Biochemist: What surface of the target does the binder cover?

Structural biologist: A mostly helical patch on an iron-containing alcohol dehydrogenase from Lactobacillales, with hydrophobic side chains flanked by glutamates, histidines and loops. A 72-residue minibinder meets it with its first and third helices. The structures and effects we discuss are a model's predictions, plausible but untested by experiment.

Biochemist: The target sequence is: MEHDYNGHFAHSFYYGVTVLPQGERHLHGEIVSYGVLIVLQLAKEYDELKEIRDFMISVGLPTSLEALEIESDEDLKTVLDKAFTLDHIQTSPFEINRQMVEDAIQEVEKLNQ

The starting binder is: MSERERELADLLALVIEIFERLGGPFSEDELERIIEDVVEEFRRTGDMAAAIVRALLRLARMYRRDRREAAQ

The two are predicted to dock like this:
Amino acid sequence: MEHDYNGHFAHSFYYGVTVLPQGERHLHGEIVSYGVLIVLQLAKEYDELKEIRDFMISVGLPTSLEALEIESDEDLKTVLDKAFTLDHIQTSPFEINRQMVEDAIQEVEKLNQ
Amino acid sequence: MSERERELADLLALVIEIFERLGGPFSEDELERIIEDVVEEFRRTGDMAAAIVRALLRLARMYRRDRREAAQ
Repeated sequence: MEHDYNGHFAHSFYYGVTVLPQGERHLHGEIVSYGVLIVLQLAKEYDELKEIRDFMISVGLPTSLEALEIESDEDLKTVLDKAFTLDHIQTSPFEINRQMVEDAIQEVEKLNQ
Repeated sequence: MSERERELADLLALVIEIFERLGGPFSEDELERIIEDVVEEFRRTGDMAAAIVRALLRLARMYRRDRREAAQ
């Protein structure tokens, strides 16, 4: 049931968001929580993803890039550029790459449609 | 502060913030149990993401239970 997670990616995503000026308007826990959705999608834990996402909506945590004010491809690129300078593949329990993360974000965002 | 201690502090800050957003009078015993469970998961796995997932699931399930009871 449990999969190995990249232990730092949710926080790496957070640090990426803080590079954007609008990132200062969001609390640490809000941003990291969105990062958890990405991690769950990468791990293919779809039941847990739905359960956690439904909870986040109930308590007003952001479940979309729009809620984090990441509204352009350029903003998302800036976030991911920073996030991937902070992760070290050699410390990760499994490898993730930028394309996998981009695909995972797209799947999370499809749930908002 | 060490990197491991910083990660733990960030994890606990997240749990506490979400707990505050729940807006209900949850007992300190419930918060302590969640914190203990999350810390144990982090110590066992060394995996911050796994610990966060466990924390969010515990809080989600507690929230749904209490909402049903409060609505009656």

Each round alters the incumbent, the best design so far. What does the substitution M48→Y do?

Structural biologist: Predicted affinity rises, and Y48 is carried forward. At this third-helix position, methionine and tyrosine both rest against target H11. An aromatic ring may simply suit the flat histidine better.

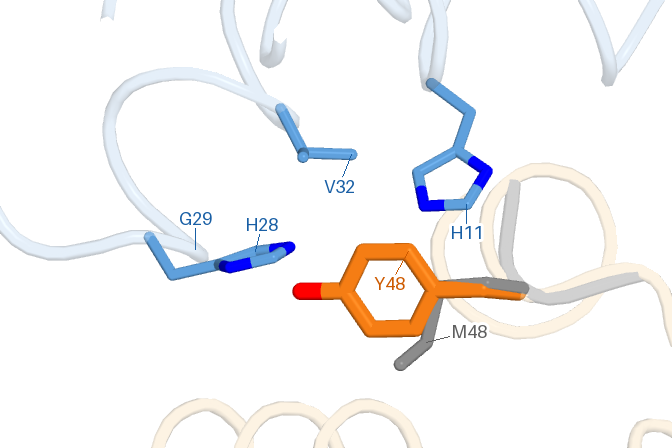
M48→Y near target H11 and H28, with the old side chain gray, the new one orange and target residues blue. Here and below, any dashes link polar atoms that lie close in one sampled model; a bond that most other predictions lack is treated as absent in the text.

Biochemist: What about L57→A, further along that helix?

Structural biologist: It is predicted to bind far worse. Leucine lies against target E48, E51 and I52, whereas alanine only grazes the isoleucine. Binder R61 also loses its salt bridge to target E51, so the cost probably extends beyond the missing bulk.

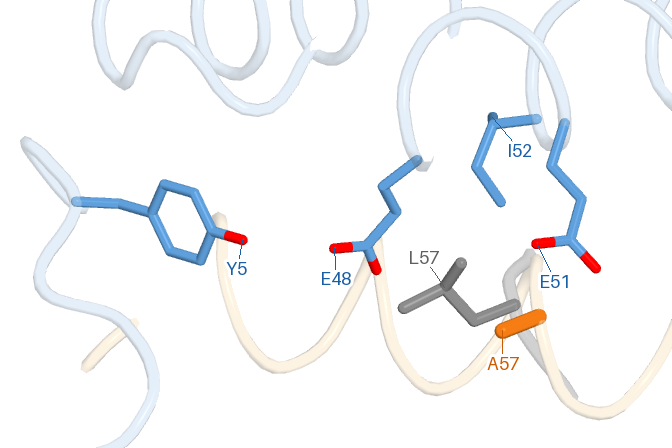
L57→A beside target E48, E51 and I52.

Biochemist: And R21→A/V53→I?

Structural biologist: Predicted affinity falls sharply. In the first helix, R21 forms a salt bridge with target E30, hydrogen-bonds to the target backbone at V59 and G60, and touches target L61. Alanine does none of this. In the third helix, I53 keeps target Y5 and adds target V36 and L40. Losing arginine is a likely cause, but the paired change leaves isoleucine's part uncertain.

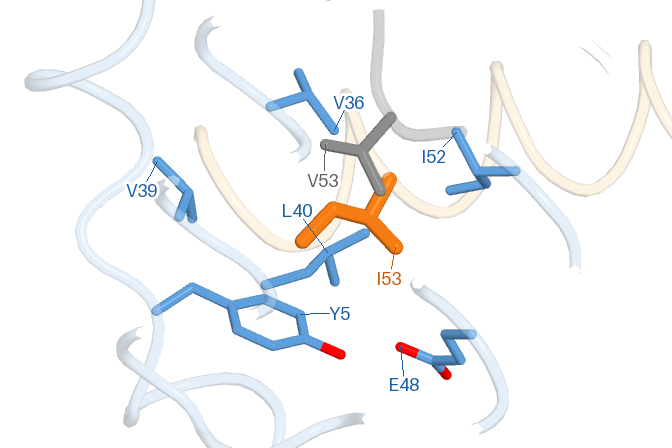
V53→I among target Y5, V36 and L40.

Biochemist: How does L57→N/Y63→M fare?

Structural biologist: This third-helix pair is predicted to bind worse. N57 exchanges leucine's packing for a hydrogen bond to target E48, while M63 keeps tyrosine's partners, target F55 and S58. A polar contact may be poor compensation for hydrophobic packing, though either substitution could be responsible.

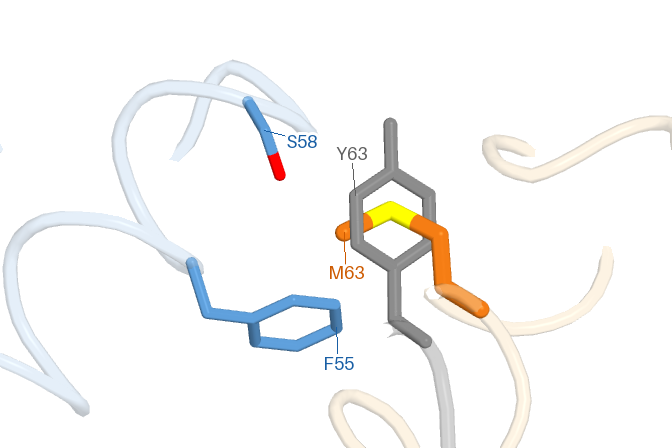
Y63→M beside target F55 and S58.

Biochemist: What happens with A49→Y/A60→W?

Structural biologist: Predicted affinity falls a long way. These third-helix alanines sit against target G7 and F55, respectively. Large rings might not fit there, but the variant cannot be placed reliably, so no new contacts explain the result.

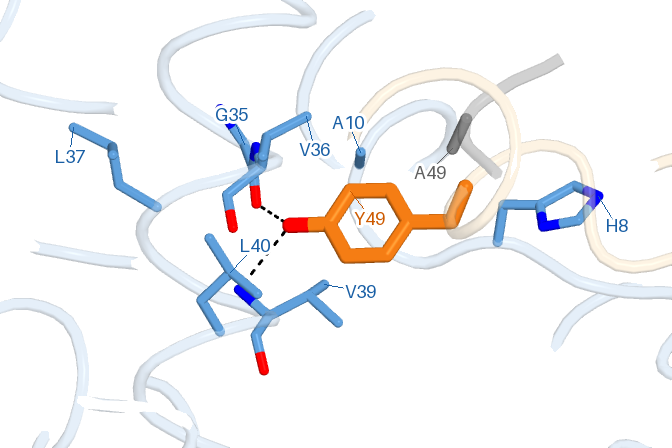
A49→Y with target H8, V36, V39 and L40.

Biochemist: What does E17→Q do in the first helix?

Structural biologist: It is predicted to bind worse. E17 leans on target L27 and lies near target E30, a like charge. Glutamine removes that charge but only brushes either residue. The lost packing may outweigh any relief from repulsion.

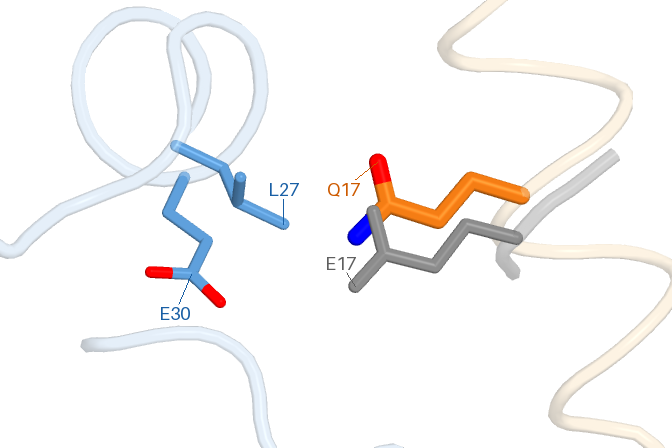
E17→Q near target L27 and E30.

Biochemist: And L59→V, in the third helix?

Structural biologist: There is a large fall in predicted affinity. Both side chains touch target F55, so that contact alone doesn't explain it. Elsewhere, binder D10 loses target H28, and binder I18 loses target L61. Shorter and less favorable in helices, valine may alter how the binder sits.

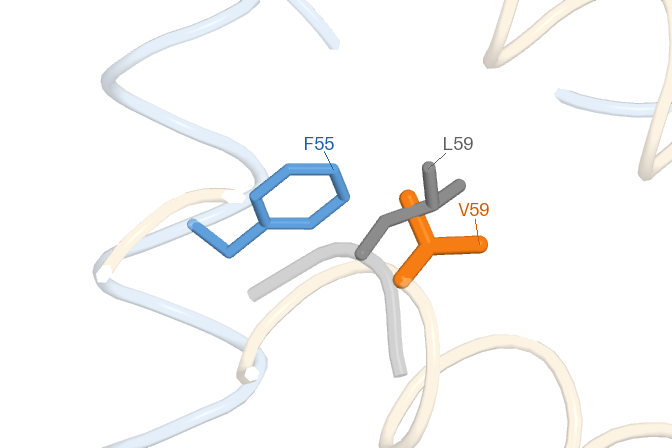
L59→V beside target F55.

Biochemist: What comes of R21→S?

Structural biologist: Predicted affinity falls. Serine has no lasting hold on the target, giving up the salt bridge, backbone hydrogen bonds and packing that arginine supplies. Binder Y48 gains a hydrogen bond to target H11, apparently too little to compensate.

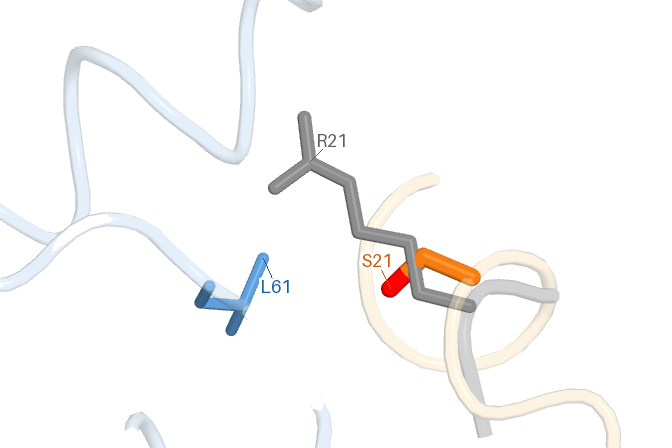
R21→S with target L61.

Biochemist: How about L56→V?

Structural biologist: That design is predicted to bind much worse. From the middle of the third helix, leucine reaches target V36 and I52. Valine may be too short to span these hydrophobic partners, although the model finds no dependable placement for the variant.

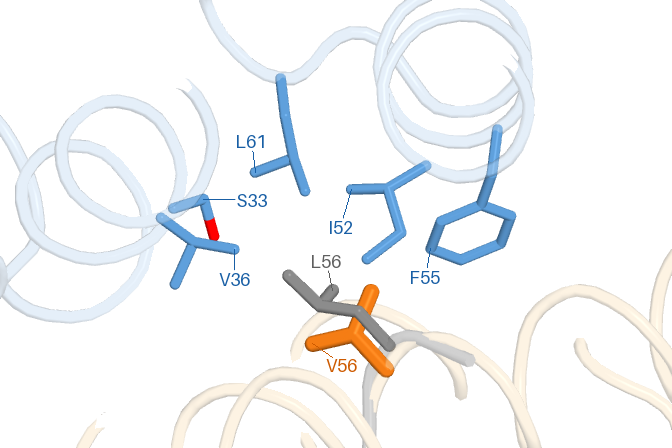
L56→V with target V36, I52 and F55.

Biochemist: And Y63→I?

Structural biologist: Here predicted affinity falls. Tyrosine covers target F55 and S58, while isoleucine keeps only the phenylalanine. Binder L56 also trades target V36 for target F55. The broad ring plausibly fits this surface better than a compact, branched chain.

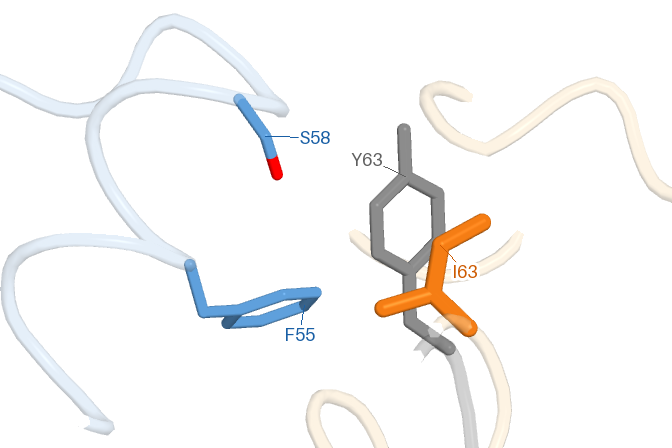
Y63→I next to target F55 and S58.

Biochemist: What does the round with V53→P/L57→Y show?

Structural biologist: A steep fall in predicted affinity. P53 keeps target Y5 and adds target V36. Y57 leaves the target glutamates and meets target Y5, V36, L40 and I52. The whole binder shifts, losing contacts on both helices. Proline may distort its helix, or tyrosine may push the binder aside; this round cannot separate them.

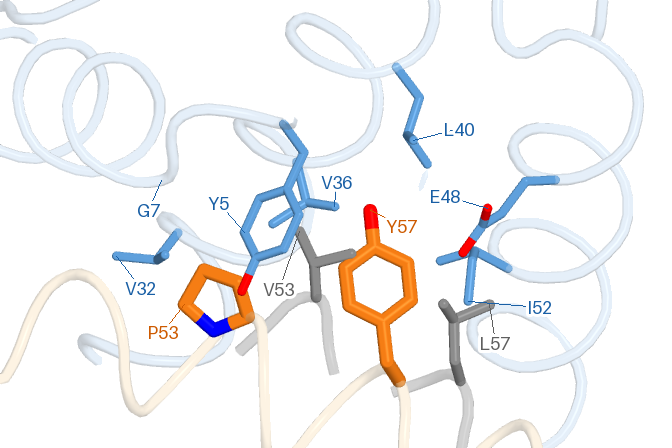
V53→P/L57→Y among target Y5, V36, L40 and I52.

Biochemist: What about R21→K?

Structural biologist: Predicted affinity is essentially unchanged, and the incumbent keeps arginine. Lysine preserves the salt bridge to target E30 and the contact with target L61, without the backbone hydrogen bonds. Set beside serine, this suggests that length and positive charge matter more than those bonds.

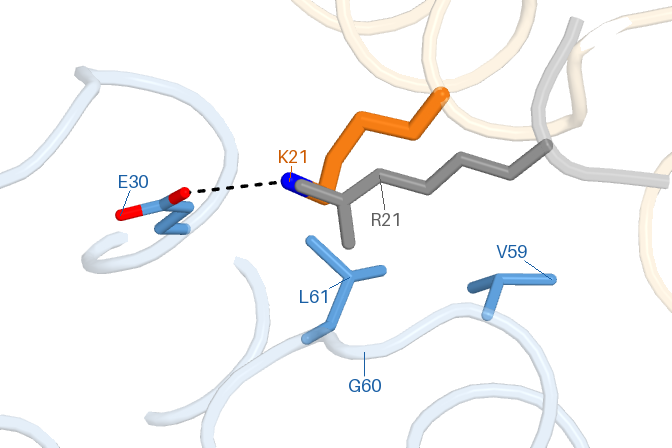
R21→K near target E30, V59, G60 and L61.

Biochemist: And A60→M?

Structural biologist: The variant is predicted to bind far worse. Methionine keeps target F55 and adds target E51, but binder L56, L57 and R61 lose packing against target V36, E48 and E51, respectively. Bulk here probably props the surfaces apart, which would also fit the earlier pair containing W60.

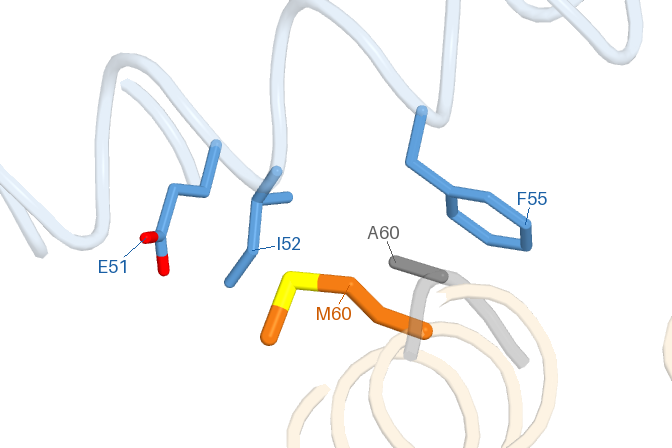
A60→M beside target E51, I52 and F55.

Biochemist: How does L56→R turn out?

Structural biologist: Predicted affinity falls heavily. No trustworthy pose emerges, so arginine's contacts are unknown. A charged group would presumably be unwelcome where leucine meets target V36 and I52.

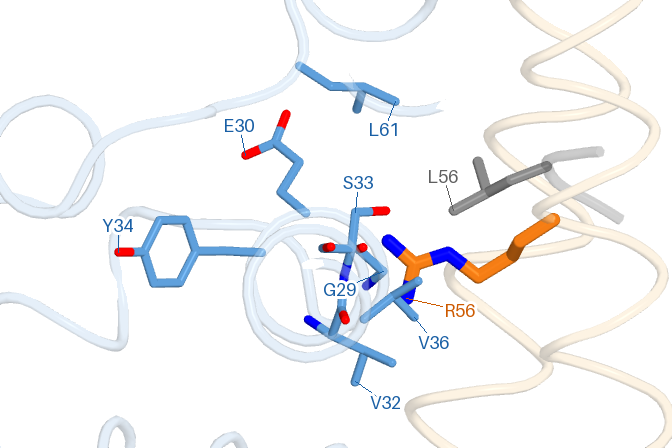
L56→R, overlaid on the incumbent's pose, with target V32, S33 and V36.

Biochemist: What does I18→W do?

Structural biologist: Predicted affinity rises greatly, and W18 joins Y48 in the incumbent. From the first helix, isoleucine touches target F55 and L61. Tryptophan gives up the former, keeps the latter and spreads across target G29, V32 and S33, hydrogen-bonding to the glycine's backbone. Its ring seems to fill available space while offering an NH to a backbone carbonyl.

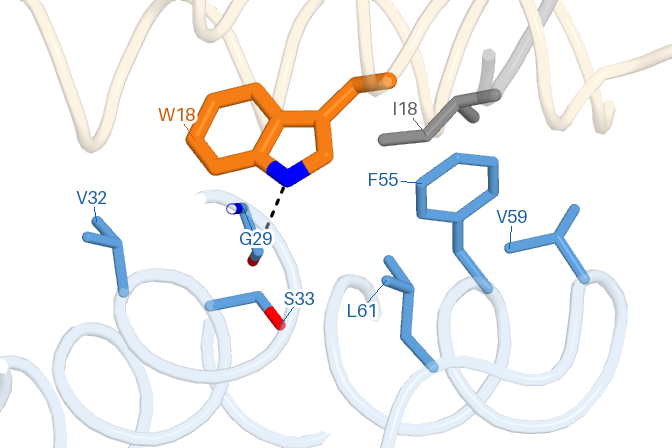
I18→W among target G29, V32, S33, F55 and L61.

Biochemist: And D47→G/A49→T?

Structural biologist: The pair is predicted to bind better, and both are kept. Where alanine touches only target G7, T49 rests against target Y5 and V39 and hydrogen-bonds to the target backbone at N6 and G7. Binder E7 also gains a hydrogen bond to target H8. Position 47, in a binder loop, makes no persistent contact either way. Threonine's small, partly polar side chain looks well suited, but glycine could contribute by relaxing the loop.

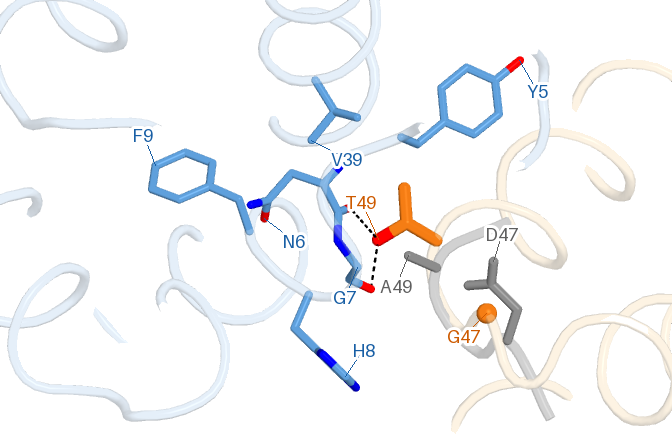
D47→G/A49→T near target Y5, N6, G7 and V39.

Biochemist: What happens with W18→V?

Structural biologist: Predicted affinity falls, so tryptophan stays. Valine touches target F55 and L61, as isoleucine does, but loses target G29, V32 and S33 along with the hydrogen bond. That supports the idea that reaching this stretch of helix matters.

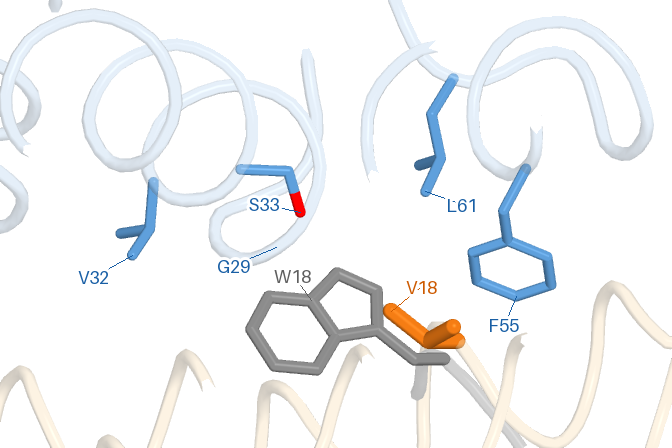
W18→V with target G29, V32, S33, F55 and L61.

Biochemist: Which design is best overall?

Structural biologist: The one carrying I18→W/D47→G/M48→Y/A49→T, which has a confidently modelled interface and is predicted to bind far better than the start.

Its sequence is: MSERERELADLLALVIEWFERLGGPFSEDELERIIEDVVEEFRRTGGYTAAIVRALLRLARMYRRDRREAAQ

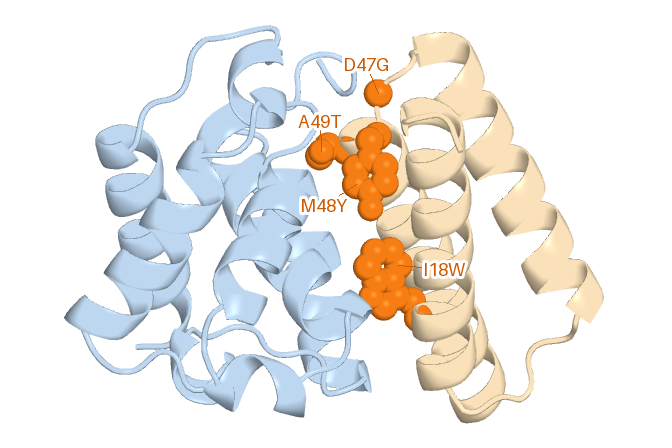
The final complex, with the target pale blue, the binder pale orange and the side chains changed by I18→W/D47→G/M48→Y/A49→T as orange spheres.

Biochemist: So what does this target want from a binder?

Structural biologist: On the first helix, the predictions favor tryptophan at 18, reaching target G29, V32 and S33, and a long, positive side chain at 21 for target E30 and L61. Glutamate is preferred to glutamine at 17, despite the nearby negative charge.

On the third helix, they favor tyrosine at 48 against target H11, and threonine at 49 beside the target's N-terminal loop, together with glycine at 47 just before the helix. Leucines at 56, 57 and 59, a small alanine at 60 and tyrosine at 63 cover the hydrophobic surface around target V36, I52 and F55.

They argue against shortening those leucines, putting charge at 56, adding bulk at 60 or truncating 21. Tyrosine at 49 and proline at 53 are also suspect, though each appears only alongside another substitution.